Researcher: The target is a calponin-homology (CH) domain-containing protein.

Target sequence: MLLDWCRAKTRGYEHVDIQNFSSSWSDGMAFCALVHHFFPEAFDYSQLSPQDRRRNFEVAFSAAETHAECPQLLDVEDMVRMKEPDWKCVYTYIQEFYRCLVQKGLVKTKKS

Starting binder: DDEEEEAFWIFARRARLIMRILAHAAERGEASREIVEELLQQLRESLPEEGEISERMIRLYKAFADVFEEVLRELDAQ

Co-folded model of the target and the binder:
């Protein structure tokens, strides 16, 4: 299940407790933690703050594009403007991020 | 009015995301039939399952779905 995968990959990350595909992603820290798990040299997670939502979204989406070749599919302005993001938009983005990781060989699938 | 407008823009944002994925896959030569069909299914699932679907939401959906059908026709022609 994609939610369980997100939880597993962000275990131990400060400020992150993923429970859904909406409010848990509203401050951008969940995106940062997930990207950082796969690309720990892309940025310094310890320097991020939940209060700096715009920066968090920018860092996460830029790093995902640079290192996973996952395009910047979500608009930072839309994410910042909304109290919480639309769950289907988050889910769809994370599916695409996952697909990009599989294509780069960073995530293994059981489908042979 | 306000409720219909919000519903329309929720769908529009979902649809735009899906279209961006399709466009980027096509630009990279990675838009396989499987990926295109999955994205079209996601577009269909972005419509409300209950309640009234406005005429402009239906028109937007059809405009996007036509793009997917064109891509599928091009793939079939290869």
């Amino acid at each position: 299940m994609l939610l369980d995968w997100c939880r597993a990959k962000t275990r131990g990350y400060e400020h992150v407790d993923i429970q859904n595909f909406s409010s848990s992603w509203s401050d951008g820290m969940a995106f940062c933690a997930l990207v950082h798990h796969f690309f720990p040299e892309a940025f310094d997670y310890s320097q991020l703050s939940p209060q700096d939502r715009r920066r968090n979204f920018e860092v996460a989406f830029s790093a995902a594009e640079t290192h996973a070749e996952c395009p910047q599919l979500l608009d930072v302005e839309d994410m910042v403007r909304m109290k919480e993001p639309d769950w289907k938009c988050v889910y769809t983005y994370i599916q695409e991020f996952y697909r990009c990781l599989v294509q780069k060989g960073l995530v293994k699938t059981k489908k042979s | 009015d306000d409720e219909e407008e919000e519903a329309f823009w929720i769908f529009a944002r979902r649809a735009r995301l899906i279209m961006r994925i399709l466009a980027h896959a096509a630009e990279r030569g990675e838009a396989s039939r499987e990926i295109v069909e999955e994205l079209l299914q996601q577009l269909r699932e972005s419509l409300p399952e209950e309640g009234e679907i406005s005429e402009r939401m239906i028109r937007l959906y059809k405009a996007f779905a036509d793009v997917f059908e064109e891509v599928l026709r091009e793939l079939d022609a290869q």

Modeller: Every structure and effect on binding here is computed, with outcomes resting on an interface score rather than an experiment.

Researcher: What does p.Arg16Lys + p.Ala25Arg do to the binder? Its Arg16 forms salt bridges with target Asp75 and Asp78, while Ala25 has no steady partner.

Modeller: Predicted affinity increases, and both edits enter the running best. Lys16 keeps only the Asp75 bridge. Arg25 packs against and pairs with target Glu96 and hydrogen-bonds to target Gln103, though it lies near the target's positive Arg99. Its added reach may explain the gain, but neither edit is tested alone.

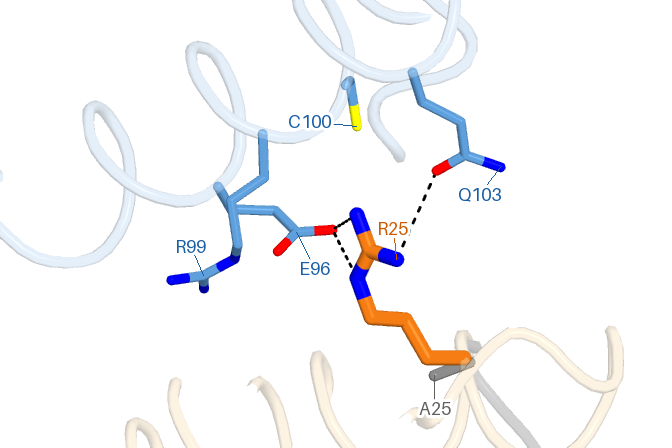
Binder edit p.Ala25Arg beside target Glu96, Arg99 and Gln103, with the old side chain gray, the new one orange and target residues blue. Only one of the repeated predictions is pictured each time, with dashes for its possible hydrogen bonds; the text follows the consensus of the predictions, so the two can differ.

Researcher: And p.Ile10Met + p.Glu45Lys? Ile10 grazes target Asp86, and Glu45 has a backbone hydrogen bond with target Lys88.

Modeller: This variant is inferior to the running best by the score. Both contacts persist, so they explain little. A positive charge near Lys88 may be unfavorable.

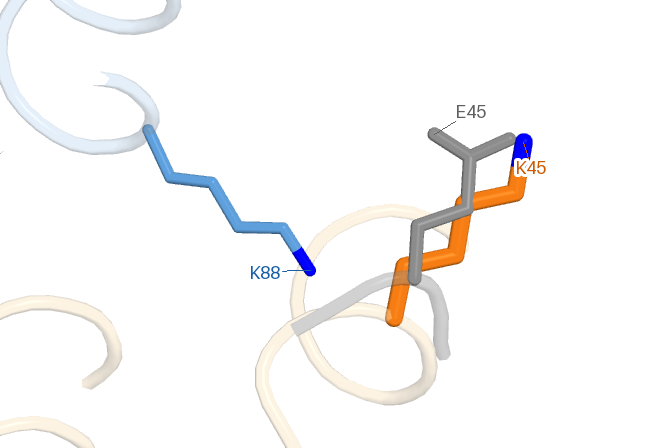
Edit p.Glu45Lys beside target Lys88.

Researcher: What about p.Arg14Ser + p.Arg25Gln? Arg14 lies against target Asp86 and Lys88, bridging to the aspartate, while Arg25 engages target Glu96 and Gln103.

Modeller: Predicted affinity decreases sharply. The binder can no longer be placed with confidence, so its new contacts are unknown. Removing both arginines' charge pairs is a plausible cause.

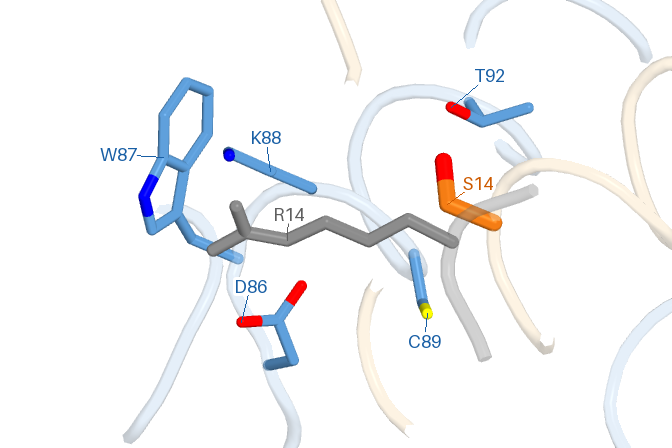
Edit p.Arg14Ser with target Asp86, Lys88 and Cys89.

Researcher: Binder loop residue Glu30 hydrogen-bonds to target Gln103, and Ser46 in helix 2 brushes target Lys88. How does p.Glu30Thr + p.Ser46Glu fare?

Modeller: It is inferior by the score. Glu46 gains a salt bridge to Lys88, but Thr30 hardly reaches Gln103, and binder Arg20 loses its bridge to target Asp75. The new pair apparently cannot offset the losses.

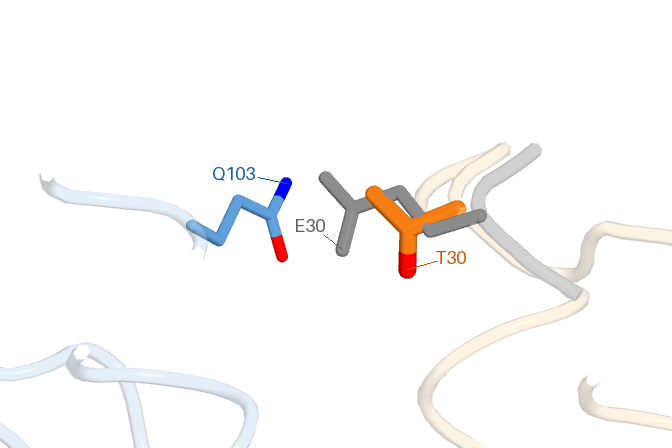
Edit p.Glu30Thr beside target Gln103.

Researcher: What follows from p.Arg20Tyr + p.Ile21His? In helix 1, Arg20 bonds to the backbone of target Gln72 and Leu73, rests on Leu73 and pairs with Asp75. Ile21 sits against target Leu73 and Glu96.

Modeller: Predicted affinity decreases greatly. Both replacements still meet Leu73, and His21 hydrogen-bonds to Glu96, but Tyr20 makes none of arginine's polar contacts. Packing alone probably cannot replace them.

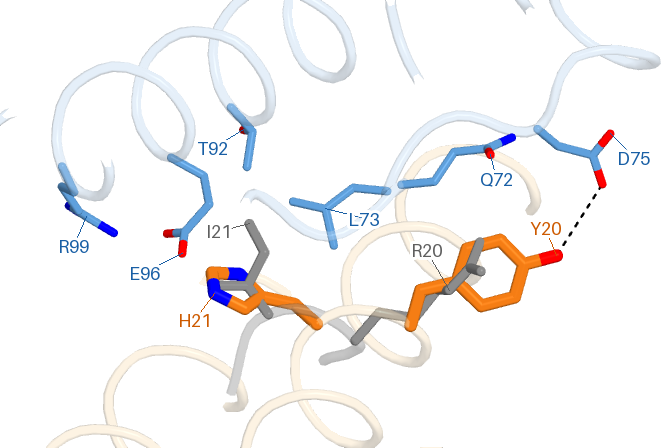
Edits p.Arg20Tyr + p.Ile21His with target Gln72, Leu73, Asp75 and Glu96.

Researcher: And p.Arg28Gln + p.Leu39Asp? Arg28 pairs with target Glu69, and Leu39 skims target Arg99.

Modeller: By the score, the variant is inferior. Neither new residue holds a steady contact. Losing the Glu69 salt bridge may matter, as may placing aspartate, a poor helix former, in helix 2.

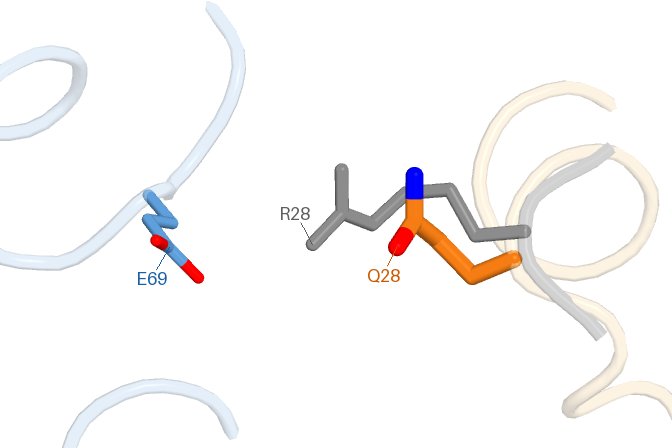
Edit p.Arg28Gln beside target Glu69.

Researcher: How about p.Arg14Asn + p.Arg20His, replacing the arginines that pair with target Asp86 and Asp75?

Modeller: It is far inferior by the score. The binder shifts, with Asn14 touching target Lys88 and hydrogen-bonding to Thr92, while His20 merely rests on target Leu73. These shorter, largely neutral side chains seem unable to make up for the lost salt bridges.

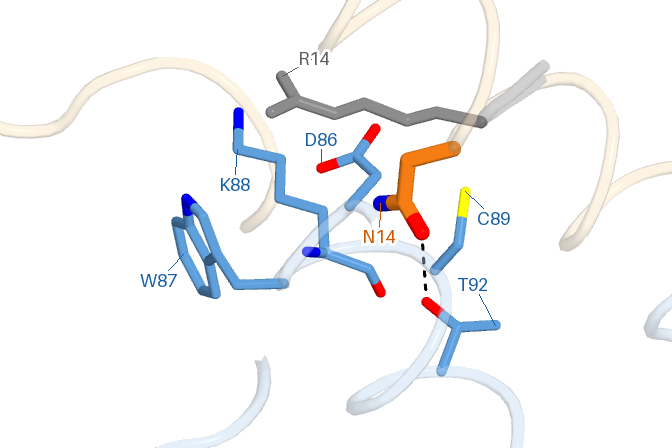
Edit p.Arg14Asn with target Asp86, Lys88 and Thr92.

Researcher: Take p.Arg14Gln + p.Glu30Asn, where Arg14 contacts target Asp86 and Lys88, and Glu30 bonds to target Gln103.

Modeller: Predicted affinity decreases. Asn30 keeps its bond, and Gln14 hydrogen-bonds to target Thr92 and the backbone of Lys88 and Cys89. The Asp86 bridge is gone, suggesting that charge pairing is worth more here than extra neutral bonds.

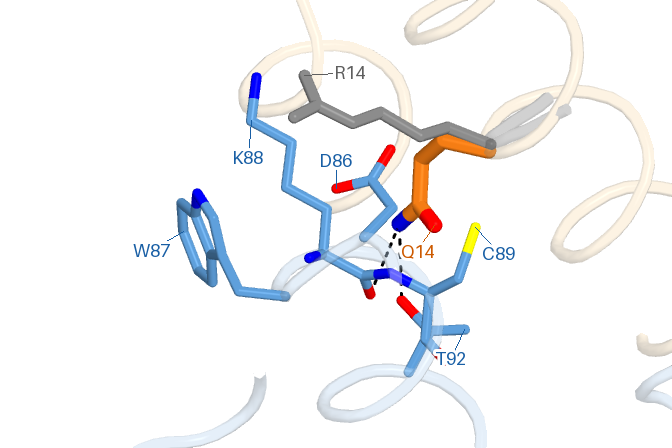
Edit p.Arg14Gln with target Asp86, Lys88, Cys89 and Thr92.

Researcher: What of p.Ile10Val + p.Glu45Ile? The originals make a glancing contact with target Asp86 and a backbone hydrogen bond with target Lys88, respectively.

Modeller: The result is inferior by the score. Val10 still grazes Asp86, while Ile45 loses the bond and only brushes Lys88. An acid may suit that lysine's surroundings, although both variants at position 45 also change Ile10.

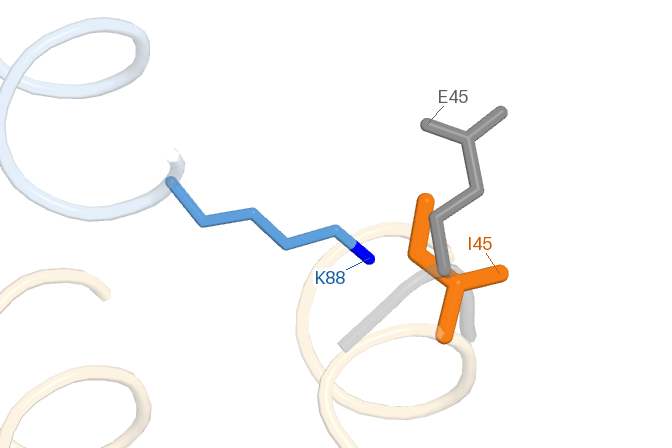
Edit p.Glu45Ile beside target Lys88.

Researcher: And p.Ile10Asp + p.Arg28Tyr, with Ile10 at the edge of target Asp86 and Arg28 bridging to target Glu69?

Modeller: There is a large decrease in predicted affinity, and no reliable binding arrangement emerges. Possibly Asp10 repels Asp86 while tyrosine forfeits the attraction to Glu69.

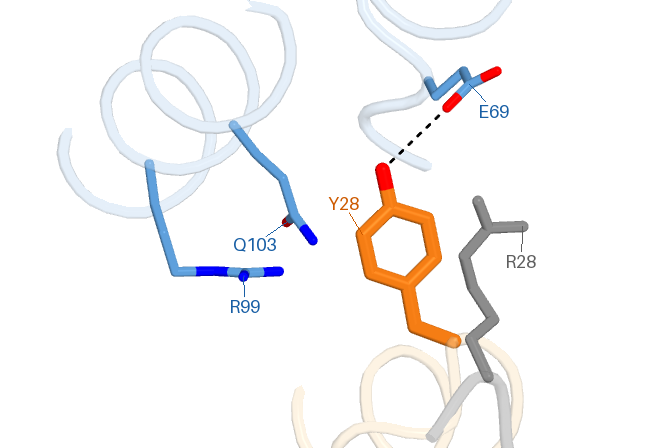
Edit p.Arg28Tyr with target Glu69, Arg99 and Gln103.

Researcher: Binder Ile21 lies on target Leu73 and Glu96, and binder Glu30 bonds to target Gln103. What happens with p.Ile21Tyr + p.Glu30Thr?

Modeller: Predicted affinity decreases. Tyr21 keeps both partners and adds a hydrogen bond to Glu96, but Thr30 disengages, and binder Arg20 loses its bond to the Leu73 backbone. The larger ring may disturb its neighbors, or the loop contact may be missed.

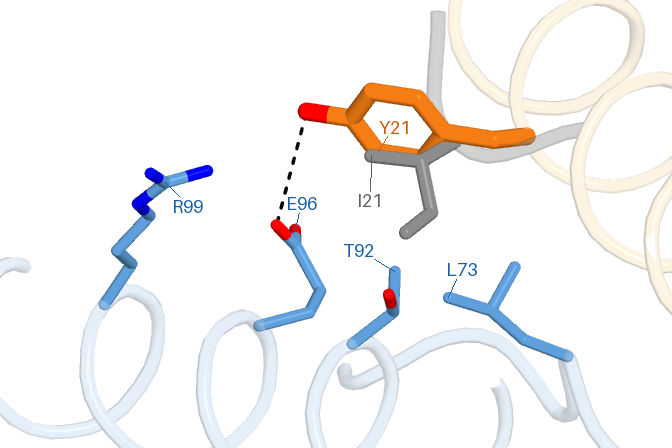
Edit p.Ile21Tyr with target Leu73 and Glu96.

Researcher: Starting from those same contacts, what does p.Ile21Met + p.Glu30Tyr give?

Modeller: It too is inferior by the score. Met21 packs against target Leu73 but not Glu96, and Tyr30 finds no lasting partner. Again the binder loses the loop's bond to target Gln103 and Arg20's bond to Leu73, so either could contribute.

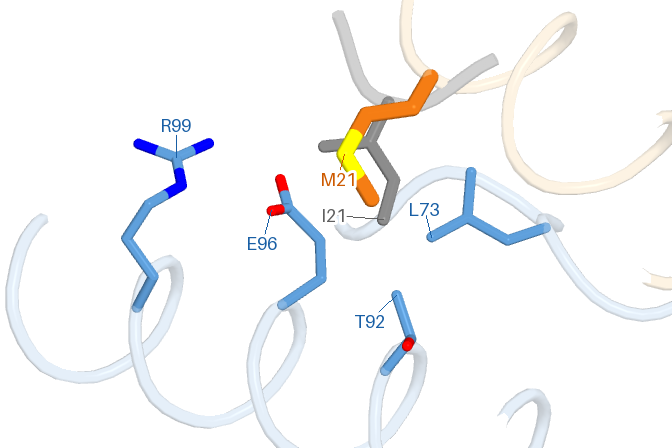
Edit p.Ile21Met with target Leu73 and Glu96.

Researcher: How does p.Arg20Asn + p.Glu38Arg compare? Arg20 holds the target loop at Gln72, Leu73 and Asp75, while Glu38 in helix 2 pairs with target Arg99.

Modeller: Predicted affinity decreases steeply. Asn20 scarcely reaches Leu73, and Arg38 puts a positive charge beside Arg99. The variant probably suffers both from releasing the loop and from turning attraction into repulsion.

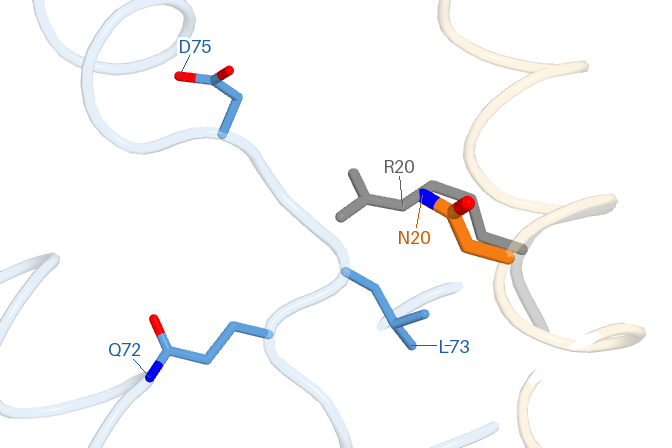
Edit p.Arg20Asn with target Gln72, Leu73 and Asp75.

Researcher: And p.Ile18Ala + p.Arg20Asn? Ile18 lightly touches target Thr92, and Arg20 has those same loop contacts.

Modeller: This one is far inferior by the score. Ala18 has no steady contact. Asn20 keeps the packing and backbone bond at target Leu73 but misses Gln72 and Asp75. With binder Glu38 intact here, the shared loss of Arg20 looks the likelier cause, though Ala18 may contribute.

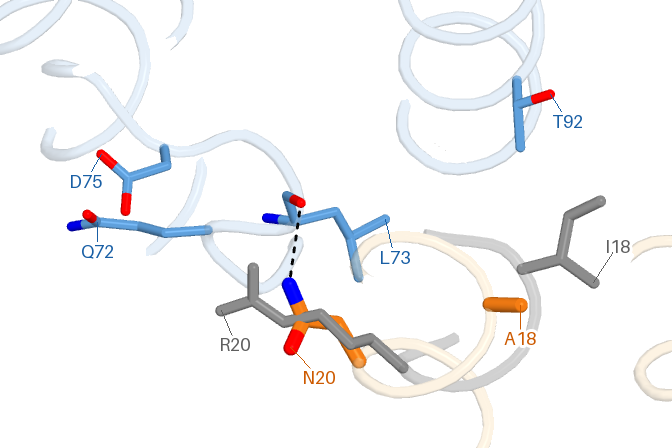
Edits p.Ile18Ala + p.Arg20Asn with target Gln72, Leu73, Asp75 and Thr92.

Researcher: What about p.Arg28Met + p.Ser46Val? Arg28 bridges to target Glu69, and Ser46 just reaches target Lys88.

Modeller: Predicted affinity decreases substantially. Neither hydrophobic replacement keeps a steady contact, and binder Arg20 loses its bridge to target Asp75. Nonpolar side chains seem poorly matched to these charged neighbors.

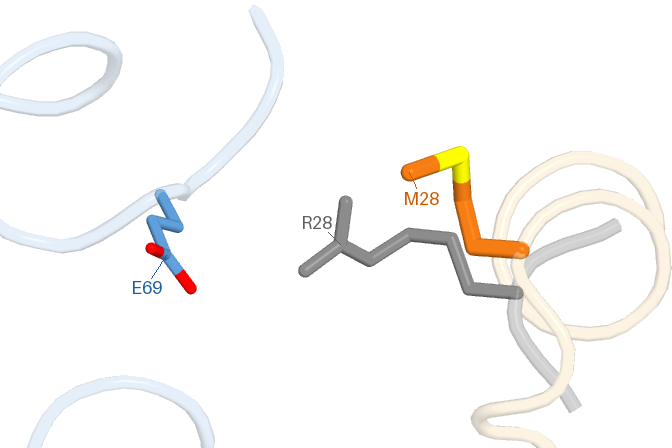
Edit p.Arg28Met beside target Glu69.

Researcher: Consider p.Ile21Leu + p.Glu69Ser. Ile21 contacts target Leu73 and Glu96, while the binder's own Glu69, in helix 3, has no stable target contact.

Modeller: Predicted affinity is essentially unchanged, and the running best stays. Leu21 keeps both partners and Ser69 remains unengaged, suggesting that a similar aliphatic side chain fits position 21. Binder Arg25 loses its packing on target Glu96 and its bond to Gln103, so those contacts may be dispensable.

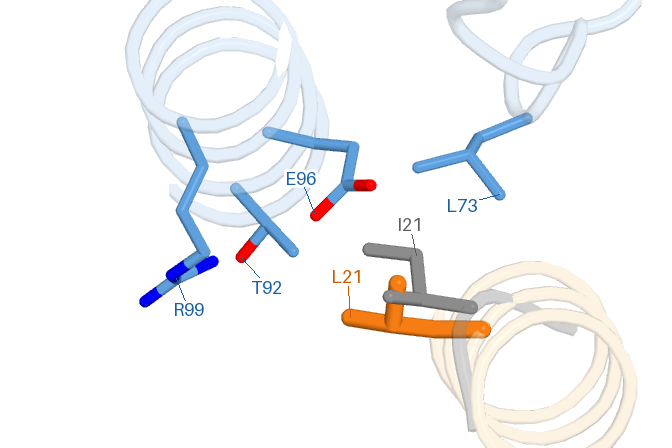
Edit p.Ile21Leu with target Leu73 and Glu96.

Researcher: And p.His24Leu + p.Arg25Tyr? His24 rests on target Pro71, and Arg25 pairs with target Glu96 and bonds to Gln103, close to Arg99.

Modeller: The variant is inferior by the score. Leu24 retains Pro71, and Tyr25 packs against and hydrogen-bonds to Glu96 and Arg99. However, the Glu96 salt bridge disappears, as does binder Arg28's bridge to target Glu69, which may outweigh the gains.

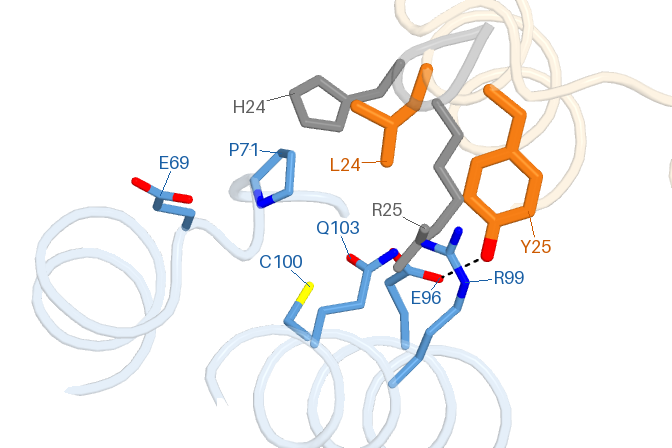
Edits p.His24Leu + p.Arg25Tyr with target Glu69, Pro71, Glu96 and Arg99.

Researcher: What about p.Trp9His + p.Leu17Val? Trp9 has no steady target contact, while Leu17 nestles against target Leu73, Leu74, Cys89 and Thr92.

Modeller: Predicted affinity increases, and both edits join the running best. His9 stays unengaged, and Val17 keeps only Cys89 and Thr92. Binder Arg14 now packs against target Cys89, and binder Lys16 bridges to target Asp78. A smaller side chain might let helix 1 settle differently, but those gains also appear in inferior variants, so the contacts do not fully explain the result or single out either edit.

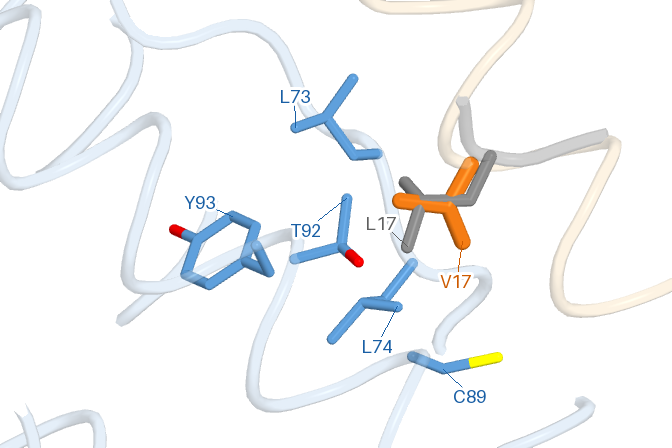
Edit p.Leu17Val with target Leu73, Leu74, Cys89 and Thr92.

Researcher: On that background, how does p.Arg13Gln + p.Arg20Glu fare? Arg13 lies on target Met82, and Arg20 engages target Leu73 and Asp75.

Modeller: It is far inferior by the score. Gln13 only skims target Asp78, Met82 and Cys89, and Glu20 hardly meets Leu73, although binder Val17 now packs there. Reversing the charge near Asp75 probably replaces a salt bridge with repulsion.

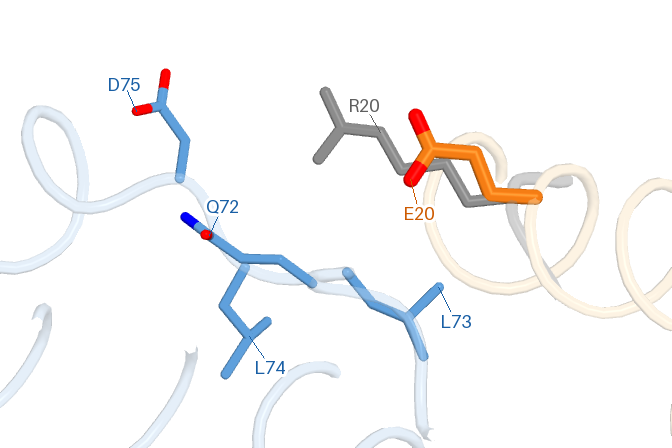
Edit p.Arg20Glu with target Leu73 and Asp75.

Researcher: Which design is best overall?

Modeller: The one carrying p.Trp9His + p.Arg16Lys + p.Leu17Val + p.Ala25Arg. It is far superior to the start by the score, and its interface is predicted with confidence.

Its sequence: DDEEEEAFHIFARRAKVIMRILAHRAERGEASREIVEELLQQLRESLPEEGEISERMIRLYKAFADVFEEVLRELDAQ

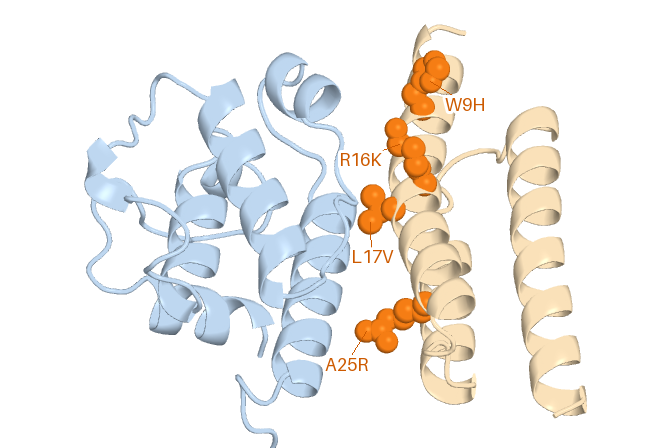
The whole final complex, with the target pale blue, the binder pale orange and side chains that differ from the start as orange spheres.

Researcher: What does this target want from a binder?

Modeller: The predictions favor long, positive side chains along helix 1, facing the target's acids. Binder Arg14, Lys16, Arg20, Arg25 and Arg28 pair respectively with target Asp86, Asp75 and Asp78 together, Asp75, Glu96 and Glu69. The case is strongest for Arg20, which also bonds to the target's backbone: every variant replacing it is far inferior by the score, though each carries a second edit.

Between those charges, the predictions favor modest aliphatic side chains, with binder Val17 against target Cys89 and Thr92, and isoleucine or leucine at position 21 against target Leu73. Binder Arg13 and His24 add packing on target Met82 and Pro71. Polar support comes from binder Glu30, Glu38, Gln42 and Glu45, which meet target Gln103, Arg99, Gln95 and Lys88 respectively.

The predictions argue against placing like charges opposite each other without a compensating partner, and against trading helix 1's arginine salt bridges for neutral hydrogen bonds or hydrophobic bulk.